# Working through a nanobody interface with an archaeal transcriptional regulator

The starting design is a 122-residue nanobody (VHH) that sits against a helix and a neighbouring strand of a transcriptional regulator from Archaea. All structures and binding effects here are computed predictions, and none is an experimental measurement.

Target: MSPKTNNEMVFFQLLADKYSRAIMARTSVKECSALQLSRELNIPSTTVYRKLKILEDAELIQTVKTLIDHAGNEEKYYRCIIREVTVKFKEDGFLVSVKKLDYKDKFVILWKRLSKPEG

Starting nanobody: QVQLQESGGGLVQAGGSLRLSCAASGNIPRNNVMGWYRQAPGKERELVAGIISDGYPLYADSVKGRFTISRDNAKNTVYLQMNSLKPEDTAVYYCAVIDLSGPDFLNADIYWGQGTQVTVSS

A model of the two together, with the target as the first chain:
């Protein structure tokens, strides 16, 4: 689904942002919490929480599990749900196309998680 | 609630074949995986095969080429055709339905059948 004009500006701003790209890249290979992302990517935790909200509101990442931490707080784990982003420049200007994970992609990801010792 | 009714287990000689069936009923999730696990005595339950509604299957390496999973969406039934059976395939086979419909799909609920015994004699 292509975004509207305002949504295209949000997508371009997120793709231009190094922290947002790093979060998307890391969460494309494994689900991560905000604290894991802050530690592993060396990004301040307040920045990570803000970027995660923007990315989730833009439907580029999704909460895929929630655990309870030692303090009794919910700890959300995120995964990038984008398979592909394509930007085309043509006579009509820029066109942004986004392909999200589908049912089959989710099955493959889950299968790997459930089969993990054997891969 | 999802209810699972398995059938088709039994005793078979090595090299033989069996076909397992599992009918699902109740409130079945729209986006689901139907599949089979097995548990041999003294071992952990292991994933054998799974299949989604468009017919795309995945298999454990130990059964590839010998087992074929299929499903009939109209009957909410999954089948496991087990060929070239070996004594190592001896286990209780469990039908499973896994819910992929929620946002937390890696925390997916798994609904289990009661299990059916498959015994492969040498």
């Amino acid at each position: 689904m292509s975004p509207k004009t305002n949504n295209e500006m949000v997508f371009f701003q997120l793709l231009a942002d190094k922290y947002s790209r790093a979060i998307m890249a890391r969460t494309s290979v494994k689900e991560c919490s905000a604290l894991q992302l802050s530690r592993e990517l060396n990004i301040p935790s307040t920045t990570v929480y803000r970027k995660l909200k923007i990315l989730e509101d833009a439907e580029l990442i999704q909460t895929v599990k929630t655990l309870i931490d030692h303090a009794g707080n919910e700890e959300k784990y995120y995964r990038c749900i984008i398979r592909e982003v394509t930007v085309k420049f043509k006579e009509d200007g820029f066109l942004v196309s986004v392909k999200k994970l589908d049912y089959k992609d989710k099955f493959v990801i889950l299968w790997k998680r459930l089969s993990k010792p054997e891969g | 609630q999802v209810q699972l009714q398995e059938s088709g287990g039994g005793l078979v000689q090595a090299g033989g074949s069996l076909r397992l069936s599992c009918a699902a009923s109740g409130n079945i999730p729209r986006n689901n995986v139907m599949g089979w696990y097995r548990q041999a005595p003294g071992k952990e339950r292991e994933l054998v095969a799974g299949i989604i509604s468009d017919g795309y299957p995945l298999y454990a390496d130990s059964v590839k080429g010998r087992f074929t999973i299929s499903r009939d969406n109209a009957k909410n039934t999954v089948y496991l055709q087990m060929n070239s059976l070996k004594p190592e395939d001896t286990a209780v086979y469990y039908c499973a339905v896994i819910d992929l419909s929620g946002p937390d799909f890696l925390n997916a609920d798994i609904y289990w059948g009661q299990g059916t015994q498959v015994t492969v004699s040498s």

Numbering is sequential along each chain, with no antibody scheme. Binder CDR2 residues Ile52, Tyr56 and Leu58 gather around Phe107 of the target helix, while CDR1 meets target Tyr103 and framework Leu47 rests on target Trp111 and Leu114. CDR3 runs from the helix to the target strand at Val64 and Lys65. Each candidate is built from and compared with the best design so far, called the reference.

## Candidate 1

Changing binder tyrosine 56 to leucine in CDR2 and proline 103 to leucine in CDR3 leaves predicted binding about level. Leu56 still meets target Lys104 and Phe107, and Leu103 settles against target Gln62, Val64 and Ile81, where proline only grazed the strand. The extra contact brings no net benefit, and neither substitution is kept.

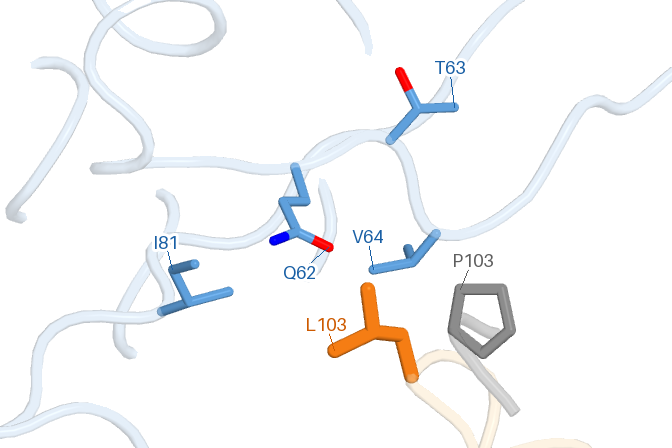
Proline 103 to leucine, with the old side chain gray, the new one orange, and target Gln62, Thr63, Val64 and Ile81 blue. Dashes in these pictures mark polar contacts in a single prediction; the text goes by what most predictions agree on, which may be fewer bonds.

## Candidate 2

Isoleucine 51 to glutamate with tyrosine 56 to isoleucine, both in CDR2, gives a large predicted loss and is dropped. In the reference, binder Ile51 only brushes target Phe107, while Tyr56 lies against it. The candidate cannot be placed reliably, so there are no new contacts to read. A charge at a normally inward-facing position may disturb CDR2, but neither substitution is tested alone.

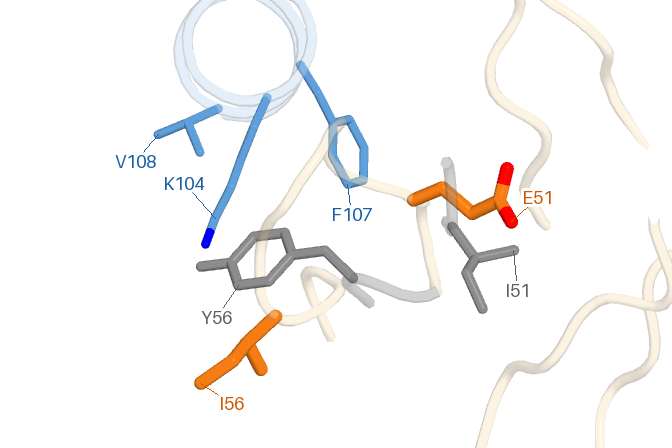
Tyrosine 56 to isoleucine and isoleucine 51 to glutamate, overlaid on the earlier pose beside target Lys104, Phe107 and Val108.

## Candidate 3

In CDR3, phenylalanine 105 to tryptophan and asparagine 107 to glutamine produce a predicted gain. Binder Trp105 retains phenylalanine's contacts with target Val64, Lys106 and Ile109, reaches Leu101, hydrogen bonds to Gln62 and pairs backbone to backbone with Val64. Binder Gln107 stays against target Lys65 and adds a hydrogen bond to the Thr66 backbone.

The larger ring and longer amide plausibly fasten the loop to the strand, though their shares cannot be separated. This becomes the reference.

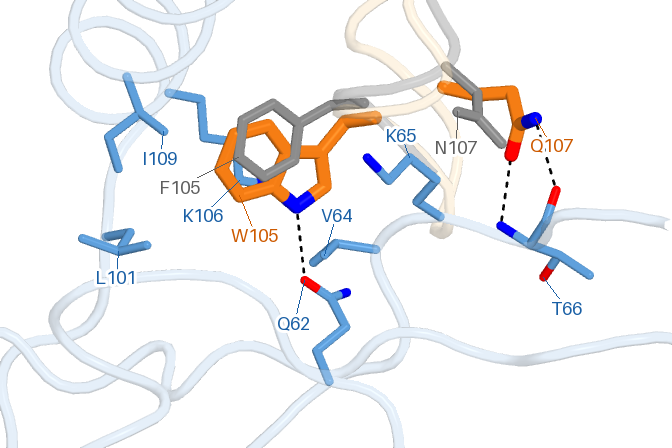
Phenylalanine 105 to tryptophan and asparagine 107 to glutamine, with target Gln62, Val64, Lys65, Thr66 and Ile109.

## Candidate 4

Leucine 58 to asparagine in CDR2 is roughly a tie by the score. The polar side chain still touches target Phe107 and Trp111 but gives up Val108, suggesting that this last contact is dispensable. Leucine stays.

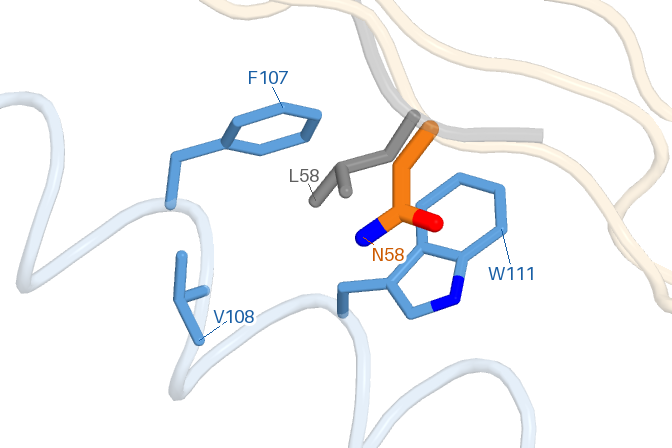
Leucine 58 to asparagine beside target Phe107, Val108 and Trp111.

## Candidate 5

Taking CDR3 leucine 100 to methionine makes no appreciable difference to predicted binding. Both hydrophobic side chains fit against target Tyr103, Lys106, Phe107 and Leu110. Elsewhere, binder Ile98 picks up target Leu114, while binder Ser53 loses its backbone hydrogen bond to target Tyr103. The reference stands.

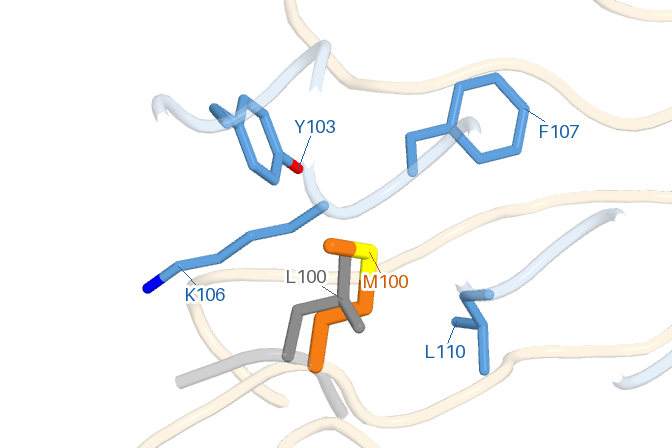
Leucine 100 to methionine among target Tyr103, Lys106, Phe107 and Leu110.

## Candidate 6

With CDR3 tryptophan 105 changed to leucine, the design is inferior by the score. Leucine contacts target Gln62, Val64 and Lys106 but no longer reaches Leu101 or Ile109. Binder residues 105 and 106 both lose backbone pairing with target Val64, and binder Gln107 loses its bond to target Thr66.

New contacts from framework Tyr37 do not make up the difference. The large ring appears to hold the loop in register, and it is retained.

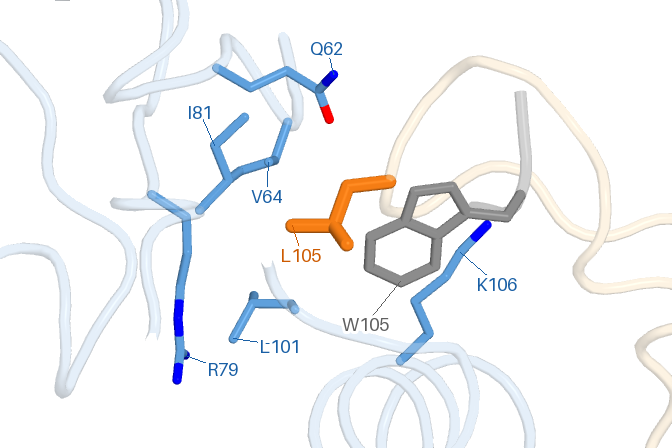
Tryptophan 105 to leucine, with the old binder overlaid on the new pose near target Gln62, Val64, Leu101 and Lys106.

## Candidate 7

Glycine 50 to isoleucine and proline 57 to isoleucine in CDR2, plus aspartate 104 to glutamate in CDR3, cause a large predicted loss. Previously, both CDR2 residues skimmed target Phe107, and the aspartate lay against target Val64 and Lys65. No trustworthy bound arrangement emerges now. Crowding where glycine sat is one possibility, but the cause is unresolved and all three are discarded.

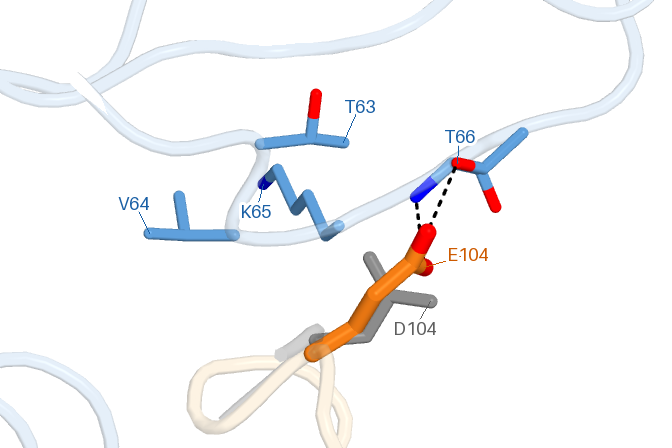
Aspartate 104 to glutamate with target Thr63, Val64, Lys65 and Thr66.

## Candidate 8

Three CDR3 substitutions, isoleucine 98 to arginine, aspartate 104 to glycine and isoleucine 110 to aspartate, come out about even by the score. Binder Arg98 keeps the contact with target Leu110, and binder position 110 still has no lasting partner. Glycine trades contact with target Val64 and Lys65 for backbone pairing with Thr63. These positions seem tolerant, at least in combination, but nothing is carried forward.

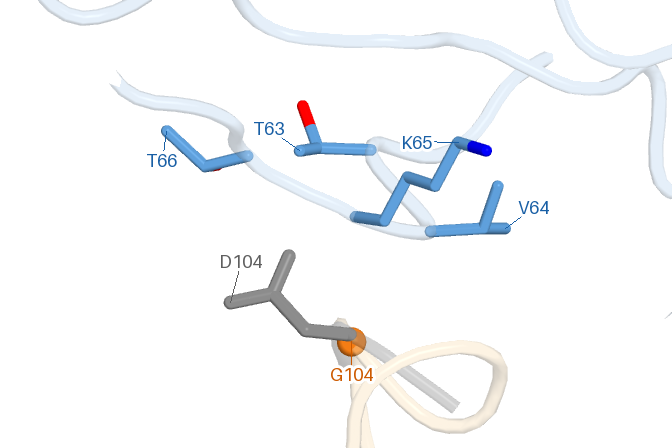
Aspartate 104 to glycine alongside target Thr63, Val64, Lys65 and Thr66.

## Candidate 9

Tyrosine 56 to phenylalanine together with leucine 58 to phenylalanine is far inferior by the score. Both CDR2 positions keep their partners on the helix. The losses appear at target Tyr103, which gives up backbone hydrogen bonds from binder Asn32 and Ser53 and contact with binder Leu100. Added bulk at 58 may shift the nanobody on the helix. Neither substitution is kept.

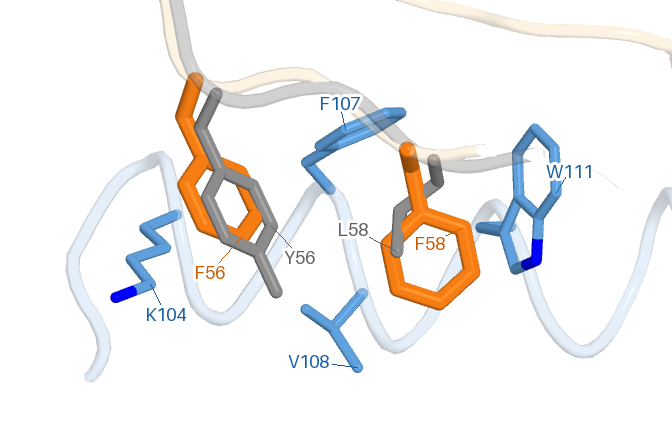
Leucine 58 and tyrosine 56 each changed to phenylalanine, near target Lys104, Phe107, Val108 and Trp111.

## Candidate 10

Aspartate 104 to asparagine in CDR3 yields a predicted gain. Aspartate touched target Val64 and Lys65, whereas asparagine touches only Val64, so the contacts do not explain the result. A neutral amide may cost less to withdraw from water than a carboxylate. Binder Asn104 joins Trp105 and Gln107 in the reference.

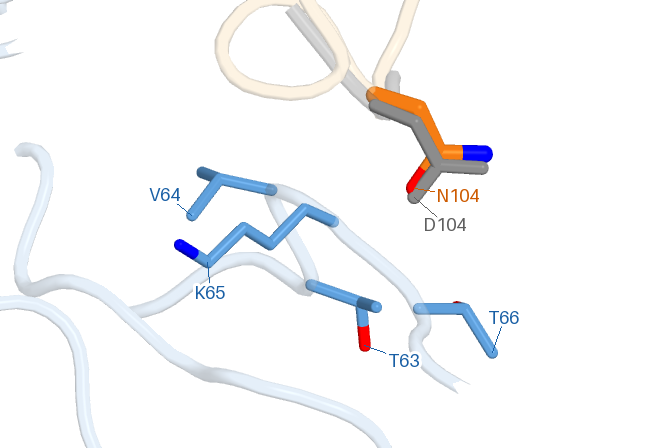
Aspartate 104 to asparagine beside target Thr63, Val64, Lys65 and Thr66.

## Candidate 11

Pairing CDR2 isoleucine 52 to threonine with CDR3 proline 103 to lysine brings a predicted loss. Threonine keeps target Phe107 but lets go of Tyr103 and Lys104, as might be expected of a smaller, more polar side chain. Lysine loses proline's contact with target Gln62 and merely grazes Thr63. Either could be responsible, and both are dropped.

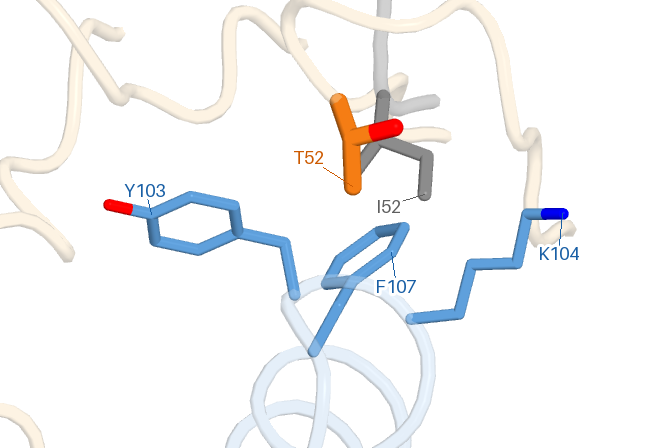
Isoleucine 52 to threonine with target Tyr103, Lys104 and Phe107.

## Candidate 12

Isoleucine 52 to tryptophan in CDR2 leads to a large predicted loss. The ring meets target Tyr103 and Phe107 but misses Lys104. Binder Asp54 gains a hydrogen bond to target Tyr103, yet CDR1 Asn31 and Asn32 lose their contacts there, and framework Leu47 leaves target Leu114. Tryptophan is probably too bulky to let the surrounding surface seat properly, so isoleucine remains.

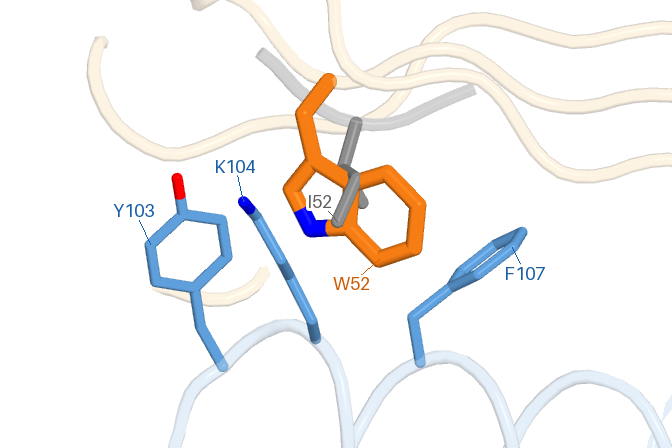
Isoleucine 52 to tryptophan against target Tyr103, Lys104 and Phe107.

## Candidate 13

Tyrosine 56 to asparagine and tyrosine 59 to tryptophan in CDR2, with leucine 106 to isoleucine in CDR3, make a design that is inferior by the score. Asparagine hydrogen bonds to target Lys104 but leaves Phe107, and binder position 59 still hardly reaches target Trp111.

Isoleucine keeps target Val64 and meets Arg113, but loses Glu31, Ile109 and Leu110. Backbone pairing of binder residues 105 and 106 with target Val64 also disappears. Branching close to the backbone may distort the loop, although the other substitutions could contribute. The reference is unchanged.

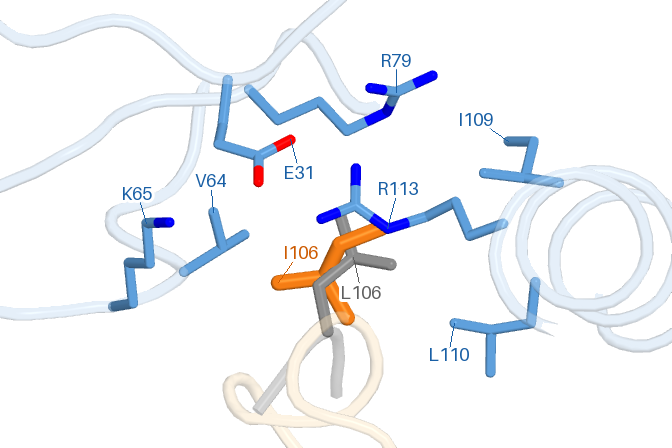
Leucine 106 to isoleucine among target Glu31, Val64, Ile109, Leu110 and Arg113.

## Candidate 14

On its own, CDR2 leucine 58 to phenylalanine is far inferior by the score and is set aside. The ring touches target Phe107 and Trp111 but loses Val108, and the backbone bonds from binder Asn32 and Ser53 to target Tyr103 vanish, as in candidate 9. Since asparagine gave up target Val108 without penalty, excess size is the likelier problem.

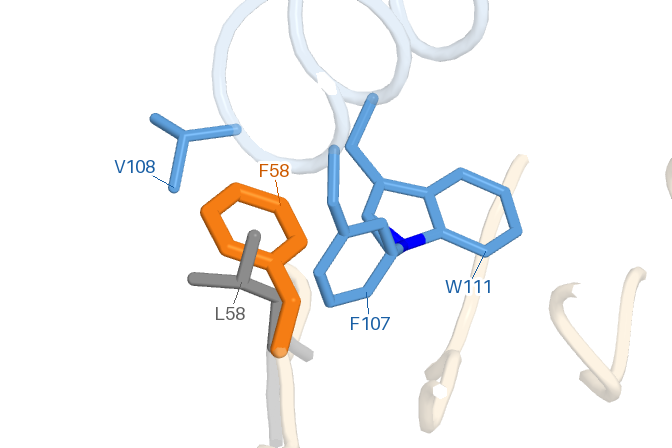
Leucine 58 to phenylalanine beside target Phe107, Val108 and Trp111.

## Candidate 15

Proline 57 to alanine in CDR2, with leucine 100 to methionine and aspartate 109 to proline in CDR3, delivers a predicted gain and becomes the reference. Methionine keeps target Lys106, Phe107 and Leu110 but leaves Tyr103. Neither Ala57 nor Pro109 of the binder makes lasting target contact, and their predecessors made little or none. Nearby, binder Tyr56 reaches target Val108 and binder Asn104 hydrogen bonds to target Thr66.

Methionine alone was neutral on an earlier reference, so altered loop shape or the removal of a charge may matter here. No single substitution can take the credit.

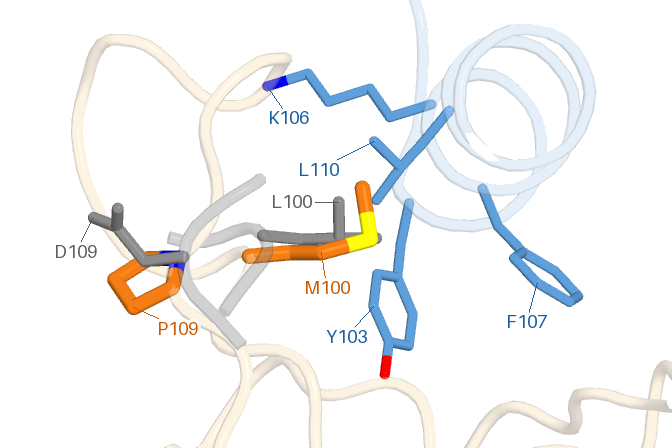
Leucine 100 to methionine and aspartate 109 to proline, with target Tyr103, Lys106, Phe107 and Leu110.

## The resulting design and what the target wants

Candidate 15 is the best overall, a large predicted gain over the start, with an interface modelled at moderate confidence. Its new residues are Ala57, Met100, Asn104, Trp105, Gln107 and Pro109.

Final nanobody: QVQLQESGGGLVQAGGSLRLSCAASGNIPRNNVMGWYRQAPGKERELVAGIISDGYALYADSVKGRFTISRDNAKNTVYLQMNSLKPEDTAVYYCAVIDMSGPNWLQAPIYWGQGTQVTVSS

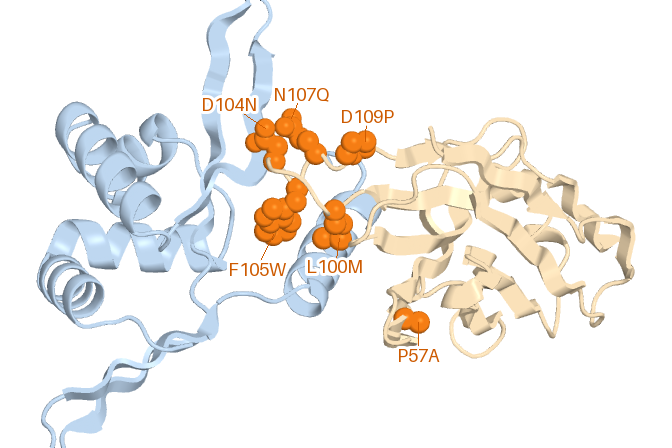
The final complex, with the target pale blue, the binder pale orange and side chains that differ from the start as orange spheres.

Along the target helix, the predictions favor medium-sized hydrophobic side chains around Phe107: isoleucine at binder position 52, leucine at 58 (where asparagine is also tolerated) and leucine or methionine at 100. Binder Tyr56 completes this patch, although a candidate carrying leucine there holds level.

Along the strand, they favor a CDR3 whose backbone pairs with target Val64. That means a neutral amide at binder position 104, a large aromatic at 105 and leucine at 106, accompanied by glutamine at 107 reaching the target Thr66 backbone.

The clearest things to avoid are bulky rings at binder positions 52 and 58, and shrinking 105 to leucine. Glutamate at 51, isoleucine at 50 or 106 and threonine at 52 also deserve caution, though their predicted losses come only in combination with other substitutions.